The target is a PAS domain-containing protein from Gemmatimonadota.

Target sequence: MSASGDPPITQETAAMSETTGRCRRCKTELVPRARYCHACGAGVYVADPDTDYNFERLFNYAVDLLCIADTKGYFKVVNPAWEETLGYSVEELLSRPFVEFTHPEDRDVTVAETDNLARGAPTLFFSNRYKRKDGTWVRLHWTAFPEPGTNLIYASARVEETEE

Starting nanobody, numbered sequentially along the chain: QVQLQESGGGLVQAGGSLRLSCAASGRISSIHQMGWYRQAPGKERELVATILRNGIAFYADSVRGRFTIARDNAKNTVYLQMNSLNPEDTAVYYCNARTPDPEKYRDQDYWGQGTQVTVSS

Backbone model:
Amino acid sequence: MSASGDPPITQETAAMSETTGRCRRCKTELVPRARYCHACGAGVYVADPDTDYNFERLFNYAVDLLCIADTKGYFKVVNPAWEETLGYSVEELLSRPFVEFTHPEDRDVTVAETDNLARGAPTLFFSNRYKRKDGTWVRLHWTAFPEPGTNLIYASARVEETEE
Amino acid sequence: QVQLQESGGGLVQAGGSLRLSCAASGRISSIHQMGWYRQAPGKERELVATILRNGIAFYADSVRGRFTIARDNAKNTVYLQMNSLNPEDTAVYYCNARTPDPEKYRDQDYWGQGTQVTVSS
């Protein structure tokens, strides 16, 4: 960084103060939100960067509904919690626009939220009702993030608890 | 209610820079994101940039790499640094804040009055 050590932040370095810090292994300054050090390959958000952690297992084991969808309104990837919660097969879920599974009263707001994601804005507070295969309704509470430079949306939903 | 006070707009030559700021006041504890939208004459309002409370930012493709959004949570203020401006960036820029609306099951948007940015060739 500096020739004389770690100087105080200046006007030009104020934007640099938003970096994620330094690599724990090689001390290289990281770019913002890096998952891996660009110099040595060590994981940033991991306890042991020499361990090969399997993130697909988190996707498959999650009890929350995780998915990737496109901005045209189709699911592209769903985790097993979708079949457990709604009763549809993966093939059924991928075959139709996701709005067709939603309550008619929620369809306009669902389309509007999808359009916001398509324009690059994330979803932090939104819920809609999905119809299970057995004909009952379940409310899902969503967070979703558009992937820059693509037409993909990465999303998770929590099932609203009901009183039995 | 949330009130938003914008500042920093104006006239700038192409290639120049401008910095917008927006301070939030009122019932600010539930604001989970703040950002900037813009509207040119005859066009729909479009996202420019938005930033979450934790600092993760989202940008429209047309401004990525040229604009930087930053948030000072202690002051409830968001800043938009606009570099390498071109005439197509000319628009009214609106500060936006979003809070949960549990009765409608979606976010409530709050808007500033807008500040004009004009980029001359």

All structures and binding effects here are computed rather than measured, and may be mistaken.

## Variant 1

We begin with the binder edits His32→Met/Asp101→Phe. His32, in CDR1, rests on target Leu124, while Asp101, in CDR3, grazes target Phe125. Predicted binding is greatly diminished, and no reliable pose emerges. Adding hydrophobic side chains near hydrophobic target residues is apparently not enough.

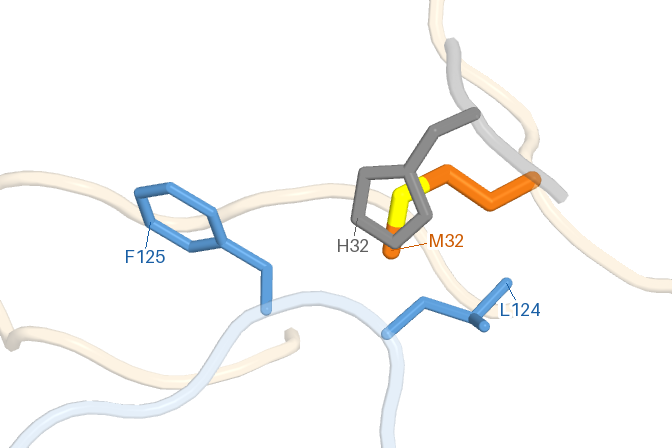
His32→Met near target Leu124 and Phe125, with old side chains gray, new ones orange and target residues blue. Here and below, any dashes link polar atoms that lie close in one sampled model; the text counts only contacts that most of the models share.

## Variant 2

Next comes His32→Asp/Tyr105→Trp. His32 touches target Leu124; Tyr105, in CDR3, pairs backbone to backbone with target Ser127 and lies against Ser127 and Arg139. The variant is predicted to associate about as readily as the parent sequence, which stays. Asp32 and Trp105 keep those contacts, and the indole also reaches target His141 and Glu160, without evident net benefit.

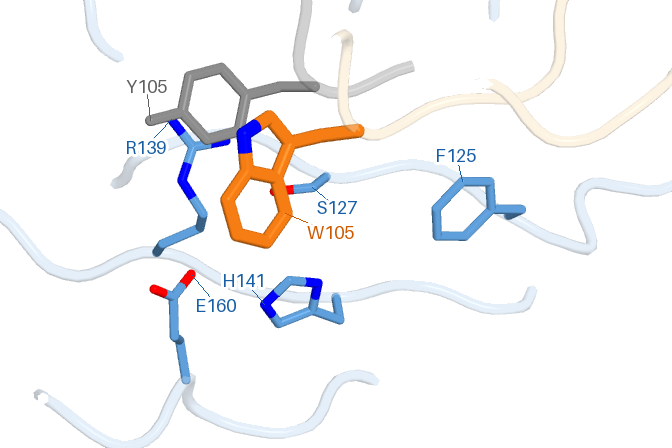
Tyr105→Trp with target Ser127, Arg139, His141 and Glu160.

## Variant 3

Pro100→Phe/Tyr105→Thr replaces the CDR3 rings that sit on target Phe125 and on target Ser127 and Arg139, respectively. The computed consequence for complex formation is a large loss, with no dependable pose. Proline may be needed to shape the loop, or threonine may be too short to cover Arg139.

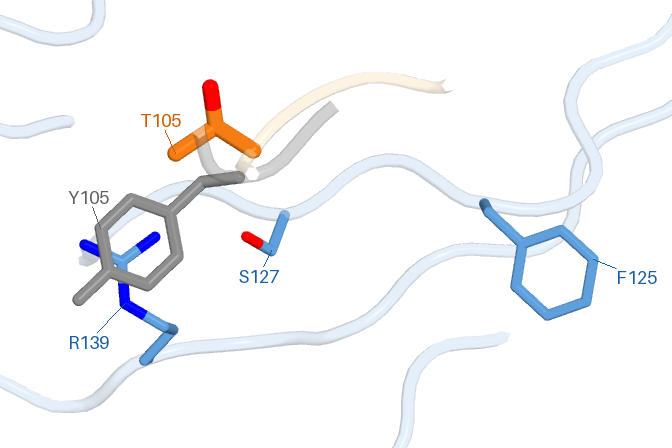
Tyr105→Thr with target Phe125, Ser127 and Arg139.

## Variant 4

Pro100→Asn/Asp101→Asn changes neighbors that meet target Phe125, the proline firmly and the aspartate marginally. This binder is predicted to engage far less tightly than the parent sequence and cannot be placed with confidence. Suspicion again falls on losing the rigid, nonpolar proline, though losing Asp101's charge could also matter.

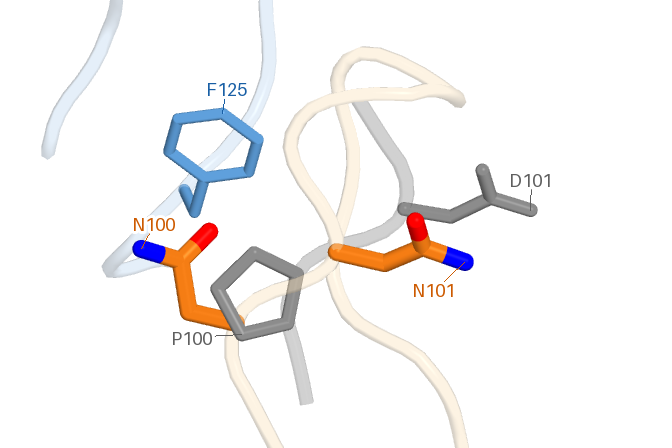
Pro100→Asn/Asp101→Asn beside target Phe125.

## Variant 5

Now consider Leu52→Val/Phe58→Trp/Asp101→Glu/Asp107→Gly. In CDR2, Leu52 touches target Leu124, and Phe58 nestles against target Pro122, Phe145 and Pro146. In CDR3, Asp101 skims target Phe125, and Asp107 pairs with that residue's backbone. Modelled binding falls sharply, leaving no trustworthy pose. Tryptophan could crowd its site and glycine could loosen the pairing, but the edits cannot be separated.

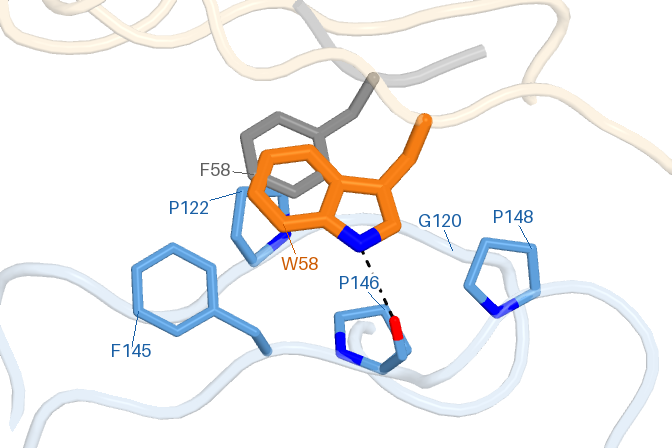
Phe58→Trp among target Pro122, Phe145 and Pro146.

## Variant 6

Gln33→Asp/Tyr105→Arg alters a CDR1 residue that brushes target Pro122 and Leu124, and the tyrosine on target Ser127 and Arg139. Predicted association is about level with the parent sequence, which is retained. The pose shifts, and Asp33 settles against Leu124. Arg105 keeps the backbone pairing and forms a salt bridge with target Glu160, but repulsion from nearby Arg139 may offset that gain.

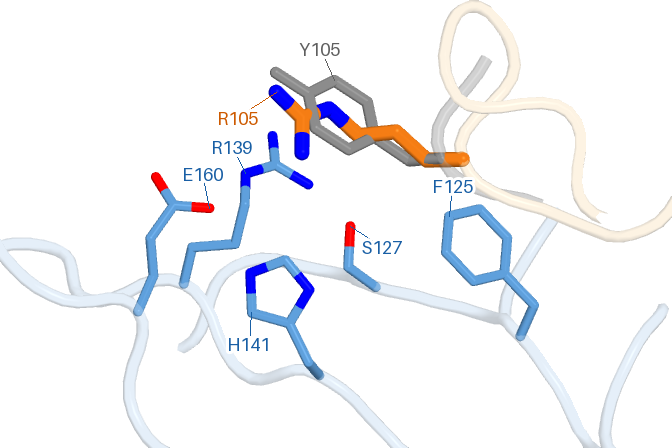
Tyr105→Arg with target Ser127, Arg139 and Glu160.

## Variant 7

The edits are His32→Met/Thr50→Phe/Phe58→Val/Asp107→Phe. On the target, His32 meets Leu124, Thr50 of CDR2 meets Pro122, Phe58 covers Pro122, Phe145 and Pro146, and Asp107 pairs with Phe125. The prediction is a heavy loss in complex formation, without a settled pose. Valine probably underfills the space Phe58 occupied, while the new rings may find no room.

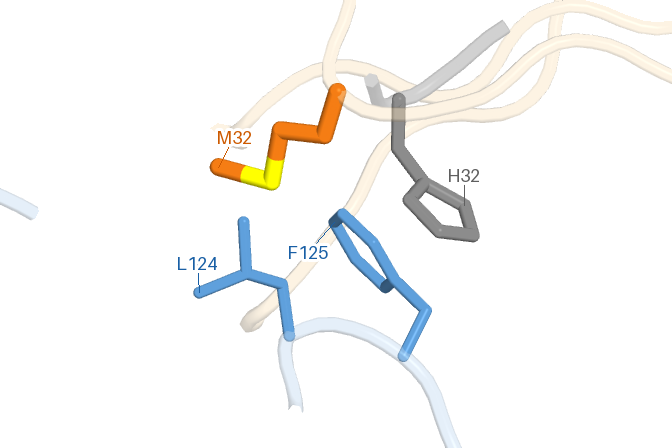
His32→Met near target Leu124 and Phe125.

## Variant 8

Phe58→Tyr/Arg106→Leu adds a hydroxyl to the ring on target Pro122, Phe145 and Pro146, and replaces the CDR3 arginine lying on Val109 in a target helix. The binder is expected to engage much less tightly than the parent sequence, and no convincing pose is found. The nonpolar patch may not accept a hydroxyl, or leucine may lack arginine's reach and charge.

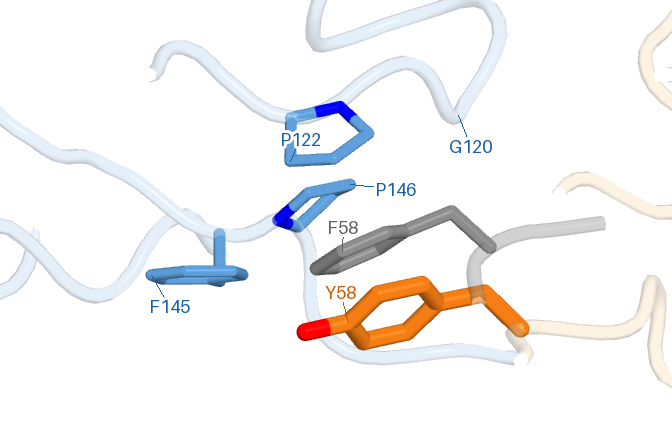
Phe58→Tyr with target Gly120, Pro122, Phe145 and Pro146.

## Variant 9

Here we examine His32→Trp/Gln33→Val/Arg106→Trp/Asp107→Trp. The CDR1 pair lies by target Leu124, with Gln33 also grazing Pro122; Arg106 touches target Val109, and Asp107 pairs with target Phe125. Predicted binding is severely diminished, and the placement is unreliable. Three indoles may be more bulk than this interface accommodates.

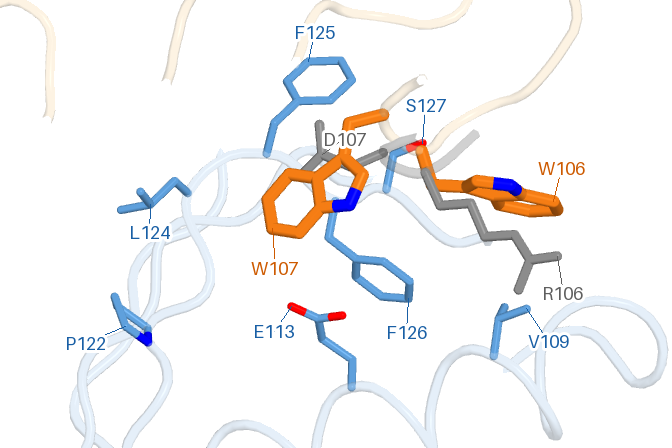
Arg106→Trp/Asp107→Trp with target Val109, Glu113, Phe125 and Phe126.

## Variant 10

Gly55→Asp/Tyr105→His changes a CDR2 glycine just touching target Arg33 and the tyrosine against target Ser127 and Arg139. The variant is predicted to associate more readily and becomes the parent sequence. His105 preserves the backbone pairing and packing while adding hydrogen bonds to both Ser127 and Arg139. Asp55 makes no stable contact, so the compact, polar imidazole is the likelier contributor, though it is not tested alone.

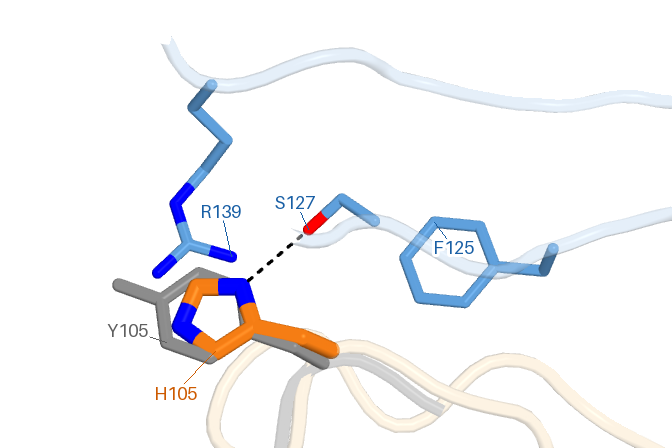
Tyr105→His with target Phe125, Ser127 and Arg139.

## Variant 11

In His32→Asp/Asp107→Ser, the histidine starts against target Leu124, and the aspartate both pairs with and leans on target Phe125. Complex formation shows a computed gain, and both edits are carried forward. Asp32 still touches Leu124 and Ser107 keeps the backbone bond, although packing between 107 and Phe125 lapses, as does binder Thr50's contact with target Pro122. The contacts do not explain the gain; removing a charge beside the aromatic ring might.

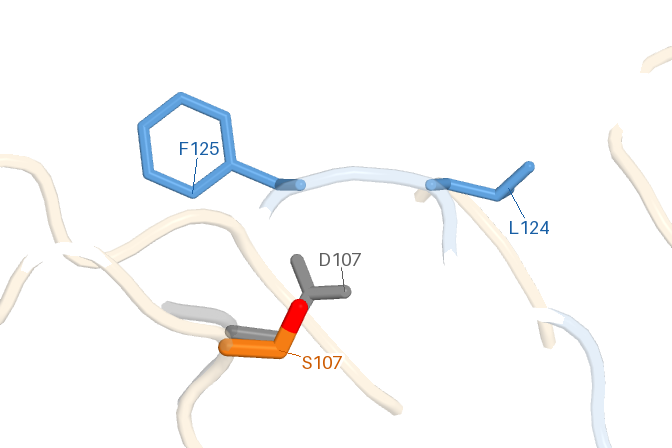
Asp107→Ser with target Leu124 and Phe125.

## Variant 12

Asp32→Glu/Leu52→Lys changes two binder residues resting on target Leu124. Predicted engagement is far weaker than for the parent sequence, with no credible pose. Lysine brings a charge to what was a leucine-to-leucine contact, a plausible cost, though the longer acid at 32 may contribute.

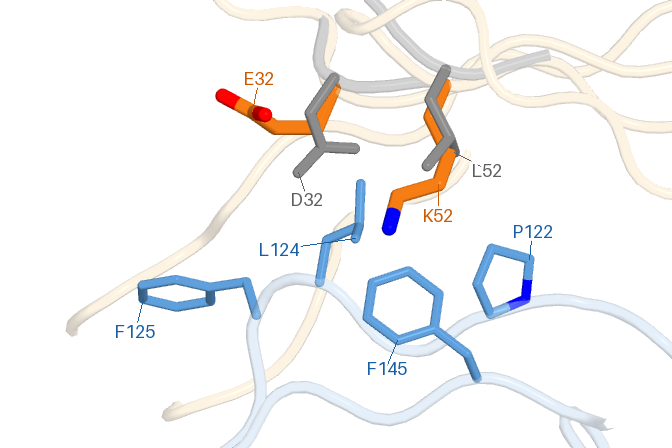
Asp32→Glu/Leu52→Lys laid onto the parent sequence's pose, near target Pro122, Leu124, Phe125 and Phe145.

## Variant 13

We turn to Ile56→Met/Ser107→Asn. Ile56, in CDR2, grazes target Arg33, and Ser107 pairs with target Phe125. Modelled binding is diminished, so the parent sequence stays. The pose shifts and Met56 reaches target Phe145, but Asn107 loses the backbone bond, and binder Arg106 leaves target Val109 and Phe126. The new CDR2 contact seemingly cannot pay for loosening CDR3.

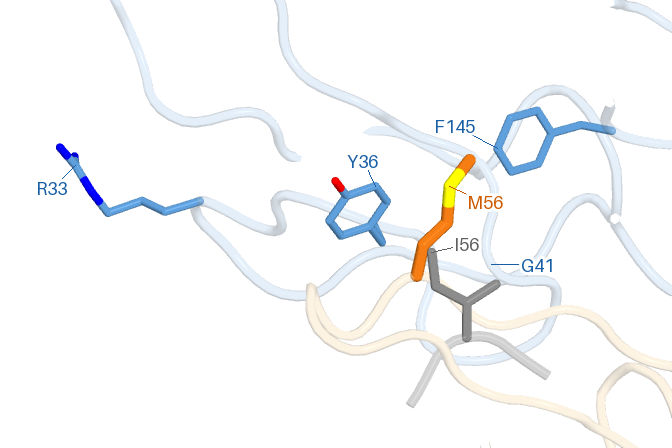
Ile56→Met with target Arg33, Tyr36, Gly41 and Phe145.

## Variant 14

Next is Leu52→Ile/Asp55→Gly/Ile56→Leu/Gln108→Leu. Leu52 sits on target Leu124, Asp55 and Ile56 only skim target Arg33, and Gln108 in CDR3 has no lasting contact. This variant is predicted to associate more readily and becomes the parent sequence.

Ile52 keeps Leu124, and the restored Gly55 hydrogen-bonds to Arg33 through its backbone, while Leu56 and Leu108 add no firm contacts. Binder Gln33 gains a hydrogen bond to target Pro122's backbone, and binder Leu47 and Thr50 gain contacts with target Arg119 and Ala121, respectively. This suggests better seating against the target loop, though no single edit can be credited.

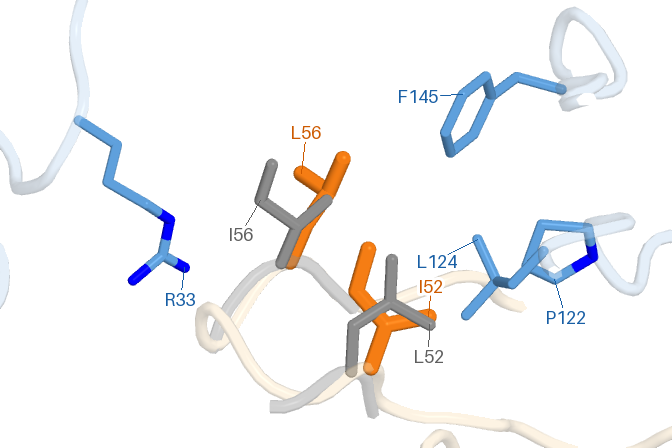
Leu52→Ile/Ile56→Leu with target Arg33, Pro122, Leu124 and Phe145.

## Variant 15

Pro100→Thr/His105→Ser replaces the proline on target Phe125 and the histidine bonded to target Ser127 and Arg139. The predicted consequence is a large loss in complex formation. In a shifted pose, Thr100 still touches Phe125, but binder Pro102 no longer does, and Ser105 keeps only the backbone pairing. That pairing probably needs support from a larger side chain, a proline-shaped loop, or both.

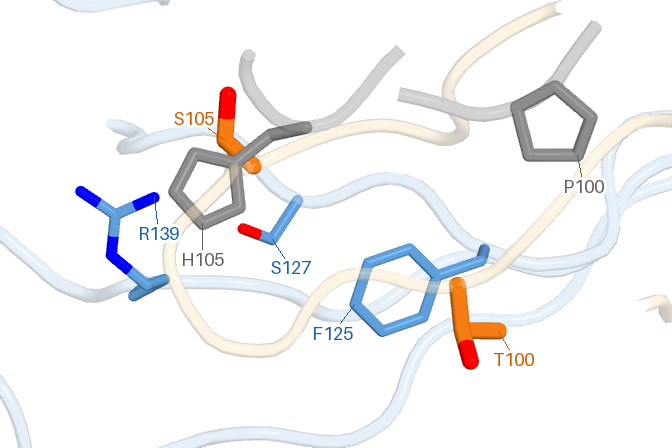
Pro100→Thr/His105→Ser with target Phe125, Ser127 and Arg139.

## Variant 16

Ile52→Leu/Gly55→Val/Pro102→Leu/Ser107→Val alters the contact with target Leu124, the backbone bond to target Arg33, and two residues that hold target Phe125, by packing and backbone pairing respectively. This binder is expected to engage far less tightly than the parent sequence, and its pose is unresolved. Leu52 was tolerated earlier, so the valines or the lost proline are likelier causes, perhaps by distorting their loops.

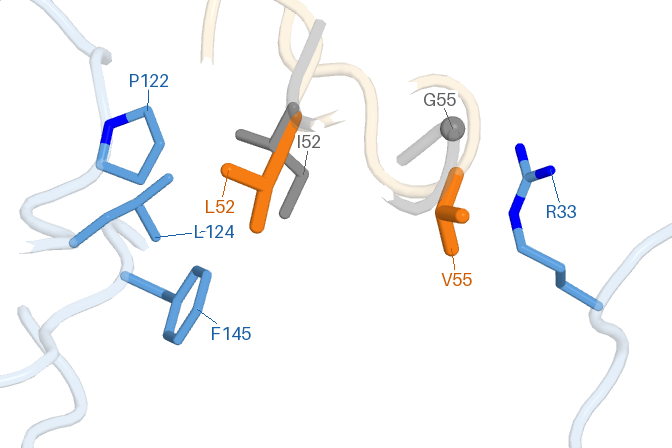
Ile52→Leu/Gly55→Val laid onto the parent sequence's pose, near target Arg33, Pro122, Leu124 and Phe145.

## The resulting design

Variant 14 is the best overall, with a confidently modelled interface and far better predicted binding than the start. It carries His32→Asp/Leu52→Ile/Ile56→Leu/Tyr105→His/Asp107→Ser/Gln108→Leu.

Final sequence: QVQLQESGGGLVQAGGSLRLSCAASGRISSIDQMGWYRQAPGKERELVATIIRNGLAFYADSVRGRFTIARDNAKNTVYLQMNSLNPEDTAVYYCNARTPDPEKHRSLDYWGQGTQVTVSS

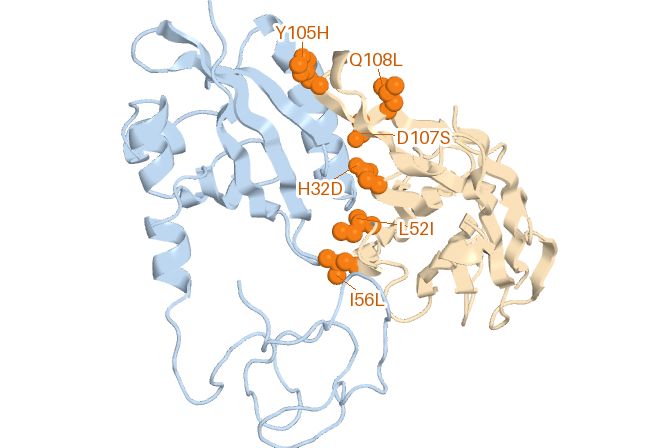
The final complex, with the target pale blue, the binder pale orange and side chains that differ from the start as orange spheres.

## What the target wants

The predictions favor a CDR3 whose backbone pairs with the target strand at Phe125 and Ser127, through binder positions 107 and 105. At 105 they prefer histidine, which also hydrogen-bonds to target Arg139; other large residues are tolerated, while variants with serine or threonine fare badly. Serine suits 107, and binder Pro100 and Pro102 on target Phe125, with Arg106 on target Val109 and Phe126, appear worth keeping.

Against the neighboring target loop, the models favor isoleucine or leucine at binder 52 and aspartate or histidine at 32, both on Leu124. They also favor binder Phe58 against target Pro122, Phe145 and Pro146. Binder Leu47 covers target Arg119 to Ala121, and binder Arg98 forms a salt bridge with target Glu113.

The predictions discourage charge at binder 52, longer or bulkier residues at 32, hydrophobic residues at 107, and replacing Phe58, Asp101 or the CDR3 prolines. Since every variant combines edits, each of these preferences remains an inference.